Changing a nanobody against a DUF4440 domain-containing protein from Francisella

Target sequence, the DUF4440 domain-containing protein: MKKIIIVIASMLIALTANATGDCSNKSFNDIKSKARQMEQAWDSADVEKVVSFYADDFIYMSGGKPYTTKNAVLKHYVDGFAANSSGKRDMGKLKLNYQYCRNLDQNYQLVILKFIWTSSDGKVASGHDLLVWHKDSKGDYEIIVDFPQ
Starting nanobody, numbered like the target from the first residue shown: QVQLQESGGGLVQAGDSLRLSCAASGRTDDILAMGWFRQAPGKEREFVAGIYLLFGGTHYADFVKGRFTISRDNVKNTVYLQMNSLKPEDTAVYYCAASRNFIRLIRAEKYKYWGQGTQVTVSS

Predicted complex (target, then binder):
């Protein structure tokens, strides 16, 4: 009687990481575009425009403290970056590098980003931030959760 | 309650200037954004210009940038739209709008208070 040799072929399953966690998917283009607009607003010290990307009912958590109004977030930013004697504010330069993106559903997208802040005198600080974007009934995205670190 | 009253509309010729005013009355101490929108017959209402009232940041629609200037007088609770080099395609009813929040200025549905509008007619 001939022994049947069963050869177990190892199948490498190529996971398509592009569908989950990969920000290169075109479904994230709108929130990436908003990140560019937020960087430009920050770099211009247009703090009102920066906070305008938040939904009316958002949650912002910074340094263990919650901020639930746009005015409170605006004060948090302006208190961190005093205007000079002429009233001009220097907030440095901000980069928002999207690292992980996920569709939670058709109207909610989660982002983990690395922020890089550079002061006008060349000091650098960086960290991570968690954003949840909500697509409203007009098809526009607004931040409902912002949780740095 | 906030009431908005536009004024300064009228009939002008192409190349002329007009200055629109929007006076806010009522509880105005926490208005944070104001904008101008326009609506021509048979068209949707469209954004023209907007301003934040705390620090004065402005935004303009691409089709009017360079010809129109939005400004504010926080003491009078009034915003202005200076319209220069008017064209027949600027003919519309111009609406003032206000929000108690820092909204994206182009988003008409984010403004809770609206004026009745003022007609601007530009003849060729």
């Amino acid at each position: 009687m001939k022994k049947i040799i069963i050869v177990i072929a190892s199948m490498l399953i190529a996971l398509t990481a592009n569908a989950t966690g990969d920000c290169s998917n075109k479904s994230f283009n709108d929130i990436k575009s908003k990140a560019r607009q937020m960087e430009q607003a920050w770099d211009s010290a247009d703090v009102e425009k920066v906070v305008s990307f938040y939904a009316d009912d958002f949650i912002y958590m910074s340094g263990g403290k919650p901020y639930t109004t746009k005015n409170a977030v605006l004060k948090h930013y302006v208190d961190g970056f005093a205007a000079n004697s002429s009233g001009k504010r220097d907030m440095g330069k901000l980069k928002l590098n999207y690292q992980y993106c996920r569709n939670l559903d058709q109207n909610y997208q989660l982002v983990i980003l690395k922020f890089i802040w550079t002061s006008s005198d060349g000091k650098v600080a960086s960290g991570h931030d968690l954003l949840v974007w909500h697509k409203d009934s007009k098809g526009d995205y607004e931040i409902i959760v912002d949780f740095p670190q | 309650q906030v009431q908005l009253q536009e004024s300064g509309g009228g009939l002008v010729q192409a190349g002329d200037s007009l200055r629109l005013s929007c006076a806010a009355s009522g509880r105005t101490d926490d208005i944070l954004a104001m904008g101008w929108f326009r609506q021509a017959p048979g068209k949707e209402r469209e954004f023209v210009a907007g301003i934040y009232l705390l620090f004065g940041g402005t935004h303009y629609a691409d089709f009017v940038k360079g010809r129109f200037t939005i400004s504010r007088d926080n003491v009078k609770n009034t915003v202005y739209l200076q319209m220069n080099s008017l064209k027949p395609e600027d003919t519309a009813v111009y609406y003032c709008a206000a929000s108690r929040n820092f909204i994206r200025l182009i988003r008409a549905e984010k403004y809770k208070y609206w004026g009745q509008g003022t007609q601007v007619t530009v003849s060729s």

Every structure and every binding effect described here comes from computation; nothing was measured in the laboratory.

1. The starting nanobody is the first template. In its CDR3 loop, what does F102Y do, adding a hydroxyl to an aromatic ring? Result: F102Y is predicted to be advantageous, and it joins the template. Phe102 lies against the target's Glu48, Val51, Lys70, Asn71 and Leu74, and its backbone hydrogen-bonds to Lys70. Tyr102 keeps all of this except the Asn71 contact, while the binder's Leu54 loses its contact with Leu74. The contacts therefore do not explain the gain; perhaps the polar hydroxyl suits a site that mixes charged and greasy residues.

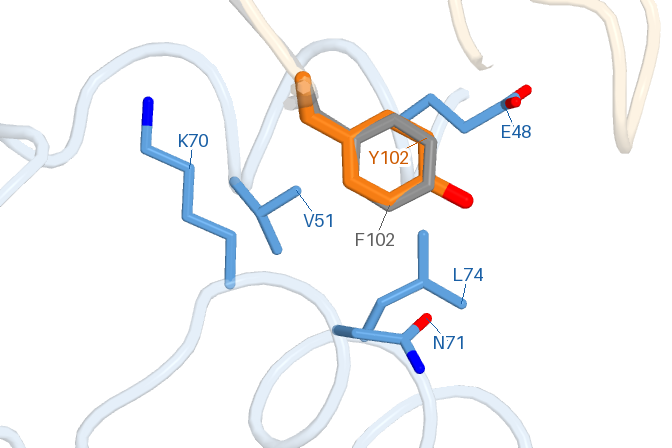
Close-up of F102Y, with the target's Glu48, Val51, Lys70, Asn71 and Leu74; the old side chain is gray, the new one orange and the target's residues blue. The close-ups each come from a single predicted structure, whose polar contacts are dashed; the discussion ignores those that don't recur across predictions.

2. Next door in CDR3, what follows from I103Y, which trades an aliphatic side chain for a larger aromatic one with a hydroxyl? Result: I103Y is predicted to be tolerated, with binding about level with the template, which stays as it is. Ile103 makes only slight contact with the target's Ser52. Tyr103 gains a hydrogen bond to Asp56 and rests against it, and the binder's Tyr102 now touches Ser52. The added contacts bring no clear predicted benefit, and the model does not show why.

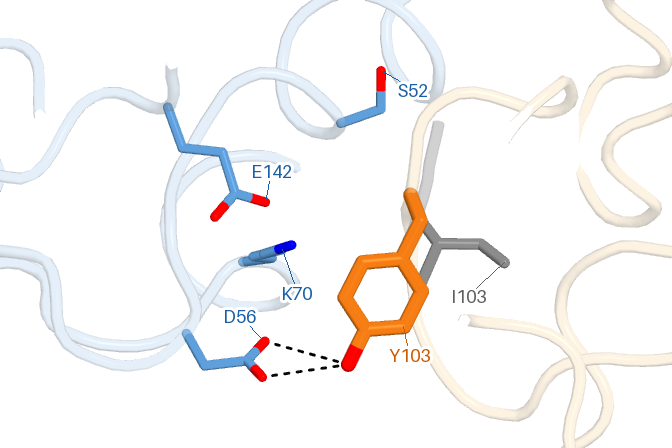
Close-up of I103Y, with the target's Ser52, Asp56, Lys70 and Glu142.

3. What if two loops change together, with F55H in CDR2 and R107N in CDR3? Result: the pair is predicted to be severely damaging, and the template is kept. Phe55 sits on the target's Glu48 and Val78, with a backbone hydrogen bond to Glu48, while Arg107 forms salt bridges with Asp136 and Asp140. The model finds no reliable placement for the variant, so its new contacts cannot be read. Asn107 has no charge with which to replace those salt bridges, a likely part of the loss, but the two substitutions are not separated.

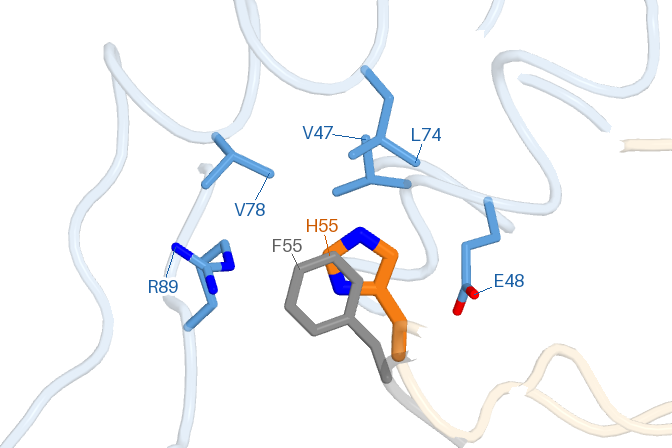
Close-up of F55H, the variant laid onto the earlier design's pose, with the target's Val47, Glu48, Leu74, Val78 and Arg89.

4. Can a positive charge in CDR2 make up for one weakened in CDR3, as in Y52R with R107H? Result: this pair is a far poorer predicted binder than the template, which is unchanged. Tyr52 covers the target's Glu48 and Lys49 and hydrogen-bonds to Ser52; Arg107 pairs with Asp136 and Asp140. With both replaced, the model no longer places the nanobody with confidence. Arg52 would bring positive charge near Lys49, which may hurt, though either substitution could be responsible.

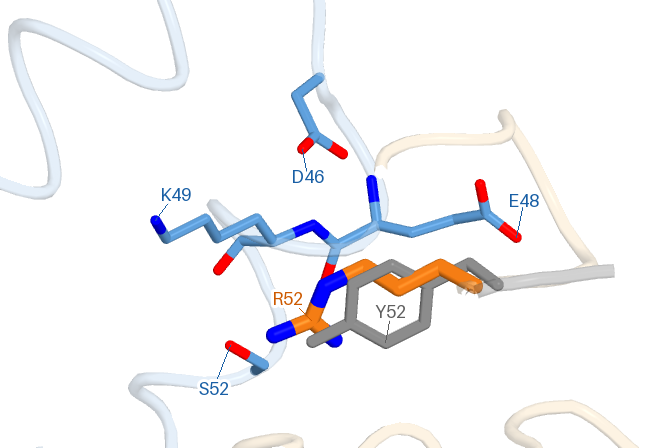
Close-up of Y52R, the variant laid onto the earlier design's pose, with the target's Asp46, Glu48, Lys49 and Ser52.

5. How does CDR3 respond when N101H enlarges one side chain and Y102F removes the hydroxyl beside it? Result: binding is predicted to diminish sharply, and neither substitution is kept. In the template, Asn101 hydrogen-bonds to the target's Asp56, and Tyr102 covers Glu48, Val51, Lys70 and Leu74. The variant has no dependable modelled placement, so the fate of these contacts is unknown. The bulkier His101 may fit poorly where Asn101 meets Asp56, but the round cannot divide the blame.

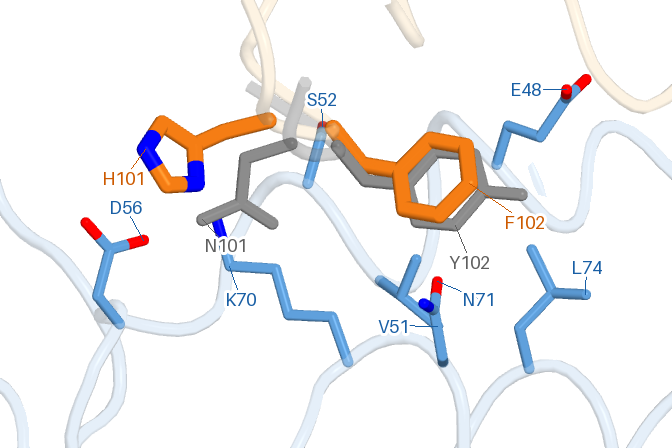
Close-up of Y102F and N101H, with the target's Glu48, Val51, Ser52, Asp56, Lys70, Asn71 and Leu74.

6. What happens when two polar positions are trimmed, Y52I in CDR2 and N101S in CDR3? Result: the double variant scores far below the template in the predictions, and the template stands. Tyr52 contributes contact with the target's Glu48 and Lys49 plus a hydrogen bond to Ser52, and Asn101 contributes a hydrogen bond to Asp56. No trustworthy arrangement emerges after the change. Ile52 has neither an aromatic ring nor a hydroxyl, which may matter, but Ser101 could share the cost.

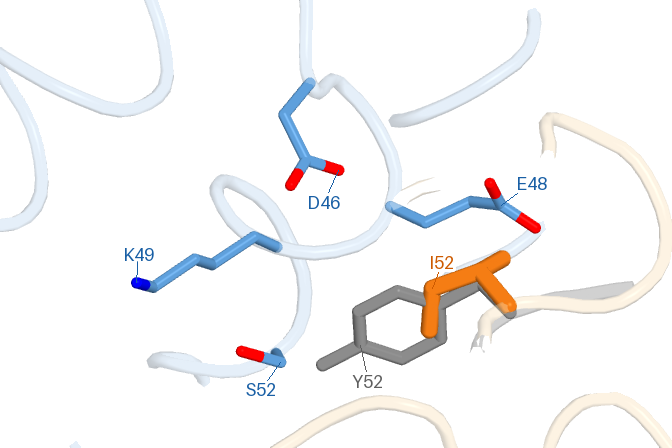
Close-up of Y52I, the variant laid onto the earlier design's pose, with the target's Asp46, Glu48, Lys49 and Ser52.

7. In and just after CDR2, what do L54V, a slight shortening, and H59E, a new negative charge, do together? Result: the pair is predicted to boost binding, and both substitutions enter the template. Position 54 keeps its backbone hydrogen bond to the target's Glu48. His59 only grazes Lys49, whereas Glu59 forms a salt bridge with it, and the binder's Phe55 also gains contact with Val47. Opposite charges meeting at Lys49 offer a plausible reason, although L54V is not ruled out as a contributor.

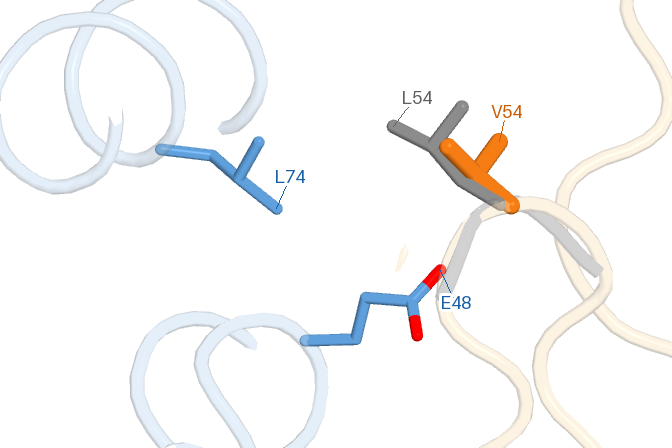
Close-up of L54V, with the target's Glu48 and Leu74.

8. With the template now changed in CDR2, does the hydroxyl at position 102 still matter, as tested by Y102F alone? Result: Y102F is predicted to be damaging, so Tyr102 stays. Phe102 retains the contacts with the target's Glu48, Val51, Lys70 and Leu74 and the backbone hydrogen bond to Lys70. The only listed loss is elsewhere, where the binder's Phe55 no longer touches Val47. As this substitution removes just a hydroxyl, that group appears to help, even though no direct contact accounts for it.

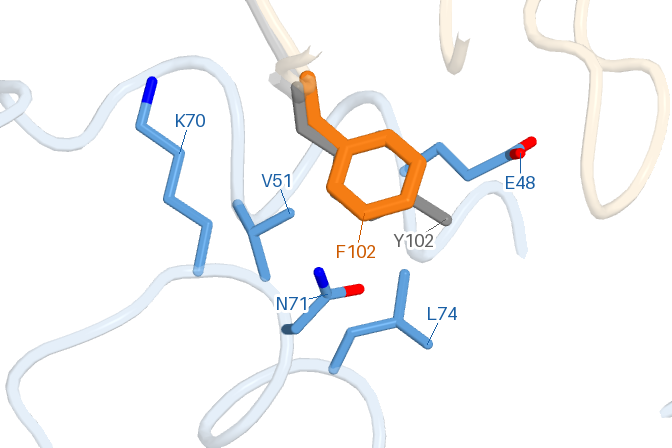
Close-up of Y102F, with the target's Glu48, Val51, Lys70, Asn71 and Leu74.

9. What does CDR2 make of Y52E on its own, an aromatic side chain exchanged for a negatively charged one? Result: Y52E is predicted to be severely damaging, and the template does not change. Tyr52 sits over the target's Glu48 and Lys49 and hydrogen-bonds to Ser52. Once it is replaced, the model offers no reliable placement. Glu52 lacks the ring and could be repelled by Glu48, and here no second substitution shares the blame.

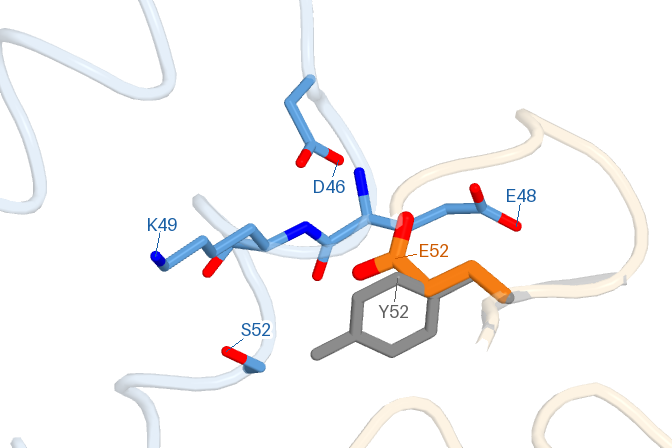
Close-up of Y52E, the variant laid onto the earlier design's pose, with the target's Asp46, Glu48, Lys49 and Ser52.

10. Could Y52N, smaller but still polar, work beside L53R, which adds a positive charge to CDR2? Result: the pair is a far poorer predicted binder, and the template remains. Tyr52 holds its contacts with the target's Glu48, Lys49 and Ser52, while Leu53 only brushes Glu48. The variant cannot be placed with confidence. Asn52 is too small to cover what the tyrosine ring covers, a probable factor, but the effect of Arg53 is not isolated.

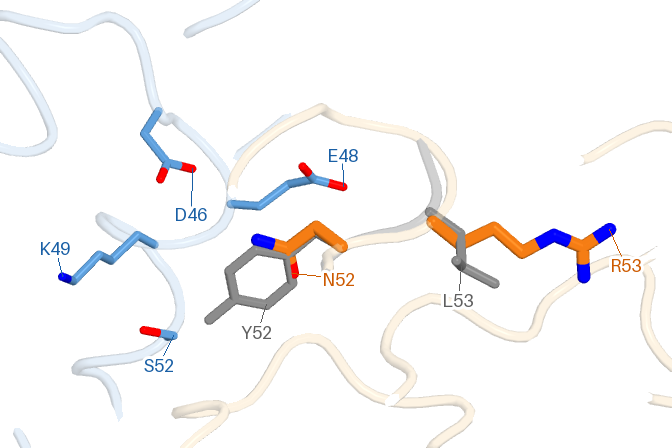
Close-up of Y52N and L53R, the variant laid onto the earlier design's pose, with the target's Asp46, Glu48, Lys49 and Ser52.

11. In CDR3, what does R104H do, replacing a long, positively charged side chain with a shorter, mostly neutral one? Result: R104H is predicted to diminish binding, and Arg104 is retained. Arg104 forms a salt bridge with the target's Asp140 and lies along Ser52 and Phe53, despite having the like-charged Lys34 nearby. His104 makes only faint contact with Lys34, Gln37, Ser52 and Asp140, and the binder's Tyr52 loses its hydrogen bond to Ser52. Losing the salt bridge is the likeliest reason.

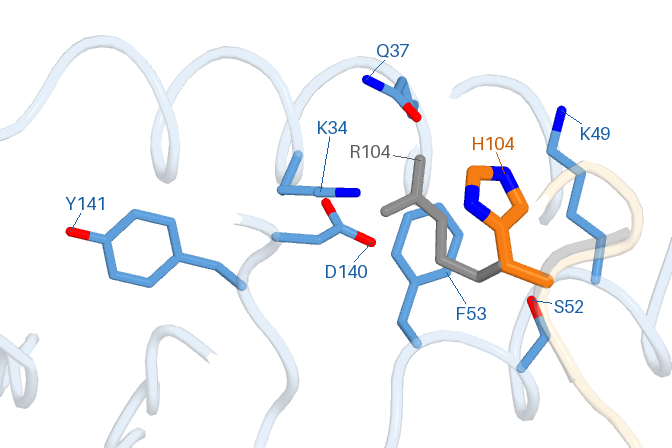
Close-up of R104H, with the target's Lys34, Gln37, Lys49, Ser52, Phe53, Asp140 and Tyr141.

12. What if CDR2 takes Y52K, a flexible positive charge, along with G57S, a small polar side chain where there was none? Result: the combination scores far below the template in the predictions and is not carried forward. Tyr52 again gives up its place on the target's Glu48 and Lys49 and its hydrogen bond to Ser52; Gly57 has only light contact with Asp46 and Glu48. The model yields no firm placement. Lys52 would set like charge near Lys49, a possible cause, though Ser57 may contribute.

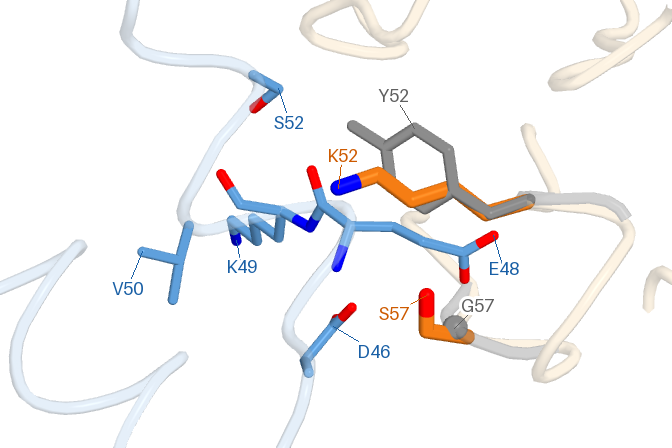
Close-up of Y52K and G57S, the variant laid onto the earlier design's pose, with the target's Asp46, Glu48, Lys49, Val50 and Ser52.

13. How do two neighbors in CDR3 fare as Y102F and I103V, one losing a hydroxyl and the other a little bulk? Result: together they are predicted to be damaging, and the template is kept. Phe102 holds the contacts Tyr102 had and adds the target's Asn71, while Val103 grazes Ser52 and Lys70. The binder's Gly56 and Gly57 even gain backbone hydrogen bonds to Glu48, though Phe55 loses Val47. The contact count does not explain the drop; the missing hydroxyl, already unfavorable alone, may be enough.

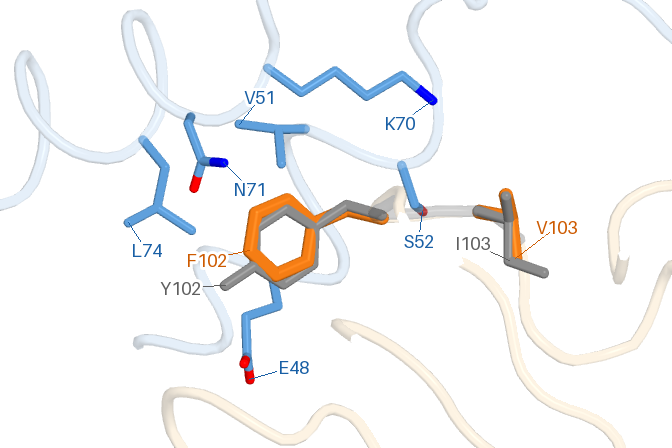
Close-up of Y102F and I103V, with the target's Glu48, Val51, Ser52, Lys70, Asn71 and Leu74.

14. Is more aromatic surface useful, with L53F in CDR2 and N101F in CDR3? Result: the pair is a poorer predicted binder than the template, which stays put. Phe53 merely grazes the target's Glu48, as Leu53 does. Asn101 hydrogen-bonds to Asp56 and rests on Lys70, but Phe101 keeps no lasting contact with the target. Phenylalanine's side chain cannot form that hydrogen bond, which probably contributes, although L53F is not tested separately.

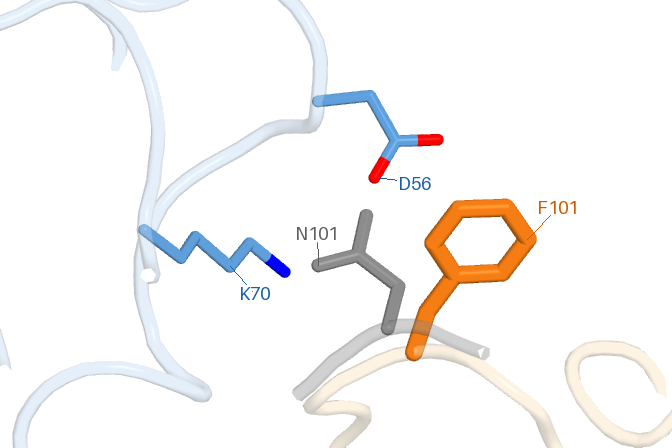
Close-up of N101F, with the target's Asp56 and Lys70.

15. What comes of F55L, an aromatic side chain made aliphatic in CDR2, combined with I103Y in CDR3? Result: the pair is predicted to be advantageous, and both substitutions join the template. Leu55 keeps its contact with the target's Val47 and Glu48 and its backbone hydrogen bond to Glu48, but gives up Leu74 and Val78. Tyr103 hydrogen-bonds to Asp56 and rests on it, Gly56 gains a backbone hydrogen bond to Glu48, and Tyr102 touches Ser52. The added polar contacts may outweigh the lost greasy ones, but the gain cannot be assigned to either substitution.

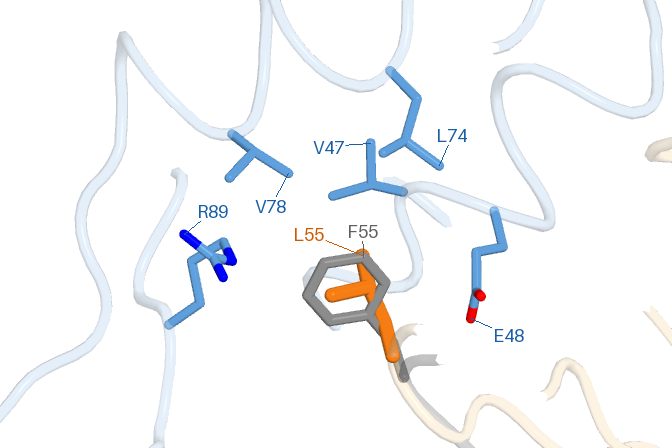
Close-up of F55L, with the target's Val47, Glu48, Leu74, Val78 and Arg89.

16. What do four substitutions do at once: L32F in CDR1, V54L in CDR2, and A108E and E109D in CDR3? Result: the set scores above the template in the predictions, and all four are carried forward, returning position 54 to leucine. Phe32 still only skims the target's Asn71, Leu54 keeps the backbone hydrogen bond to Glu48, Glu108 has no lasting contact, and Asp109 stays against Lys138. Arg107 gains contact with Lys138, while Tyr102 loses Ser52. These small shifts do not clearly explain the improvement, and no single substitution can claim it.

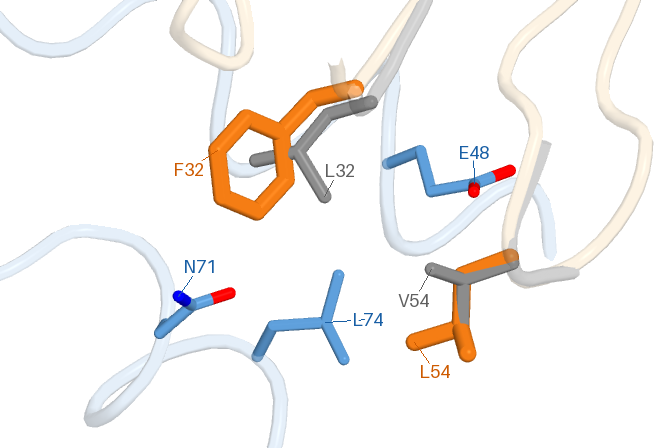
Close-up of V54L and L32F, with the target's Glu48, Asn71 and Leu74.

17. Does CDR2 accept Y52H, which keeps an aromatic ring but makes it smaller and removes the hydroxyl? Result: Y52H is predicted to be severely damaging, and Tyr52 remains. In this template Tyr52 covers the target's Glu48 and Lys49. The model cannot settle the histidine variant into a reliable position. Since His52 is itself aromatic, a ring alone seems insufficient; the larger size of tyrosine may be needed too.

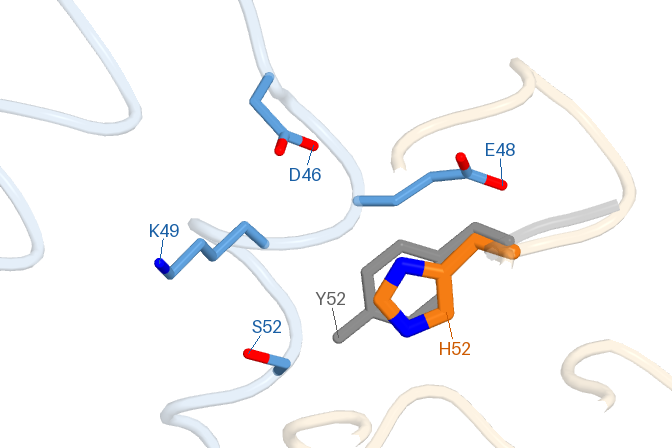
Close-up of Y52H, with the target's Asp46, Glu48, Lys49 and Ser52.

The best design overall is the template formed in round 16, predicted to be a far better binder than the starting nanobody. It differs from the start by L32F, F55L, H59E, F102Y, I103Y, A108E and E109D.

Final nanobody: QVQLQESGGGLVQAGDSLRLSCAASGRTDDIFAMGWFRQAPGKEREFVAGIYLLLGGTEYADFVKGRFTISRDNVKNTVYLQMNSLKPEDTAVYYCAASRNYYRLIREDKYKYWGQGTQVTVSS

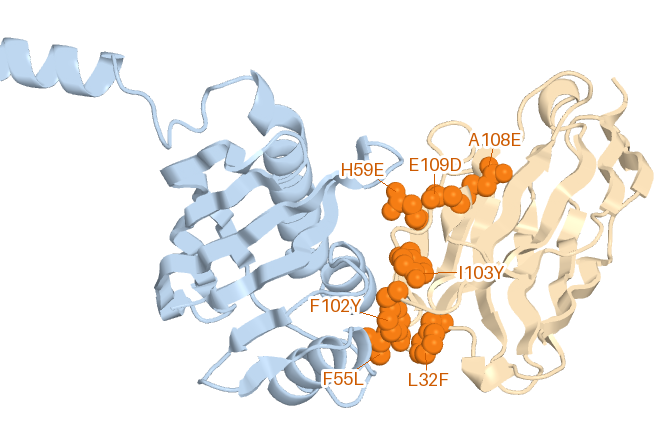
The whole final complex, with the target pale blue, the binder pale orange and the side chains that differ from the start shown as orange spheres.

What does this target want from a binder? The predictions favor, above all, tyrosine at position 52, over the target's Glu48 and Lys49. Every replacement tried there falls far behind, including glutamate and histidine on their own, so this position is best left alone. Tyrosine is also favored at 102, where phenylalanine keeps nearly the same contacts yet does worse.

Charge should be matched to the target. Arg104 faces Asp140, and its replacement by histidine alone is unfavorable. Arg107 bridges Asp136 and Asp140 and looks worth keeping, but its replacements were tried only alongside other changes. Lys110 pairs with Glu142 and was never varied. Negative side chains suit the lysines: Glu59 meets Lys49 and Asp109 lies against Lys138, though both arrived in groups.

At 101, asparagine hydrogen-bonds to Asp56, and histidine, serine and phenylalanine all appear in losing combinations, so a small polar side chain that can reach Asp56 is the cautious choice. Tyrosine at 103 is tolerated alone and part of a later gain. Along 54 to 57, backbone hydrogen bonds to Glu48 recur; leucine and valine both serve at 54, and leucine is acceptable at 55. The changes to avoid are those that strip away the tyrosine at 52 or the positive charge facing Asp140, and extra contacts alone should not be taken as a sign of better predicted binding.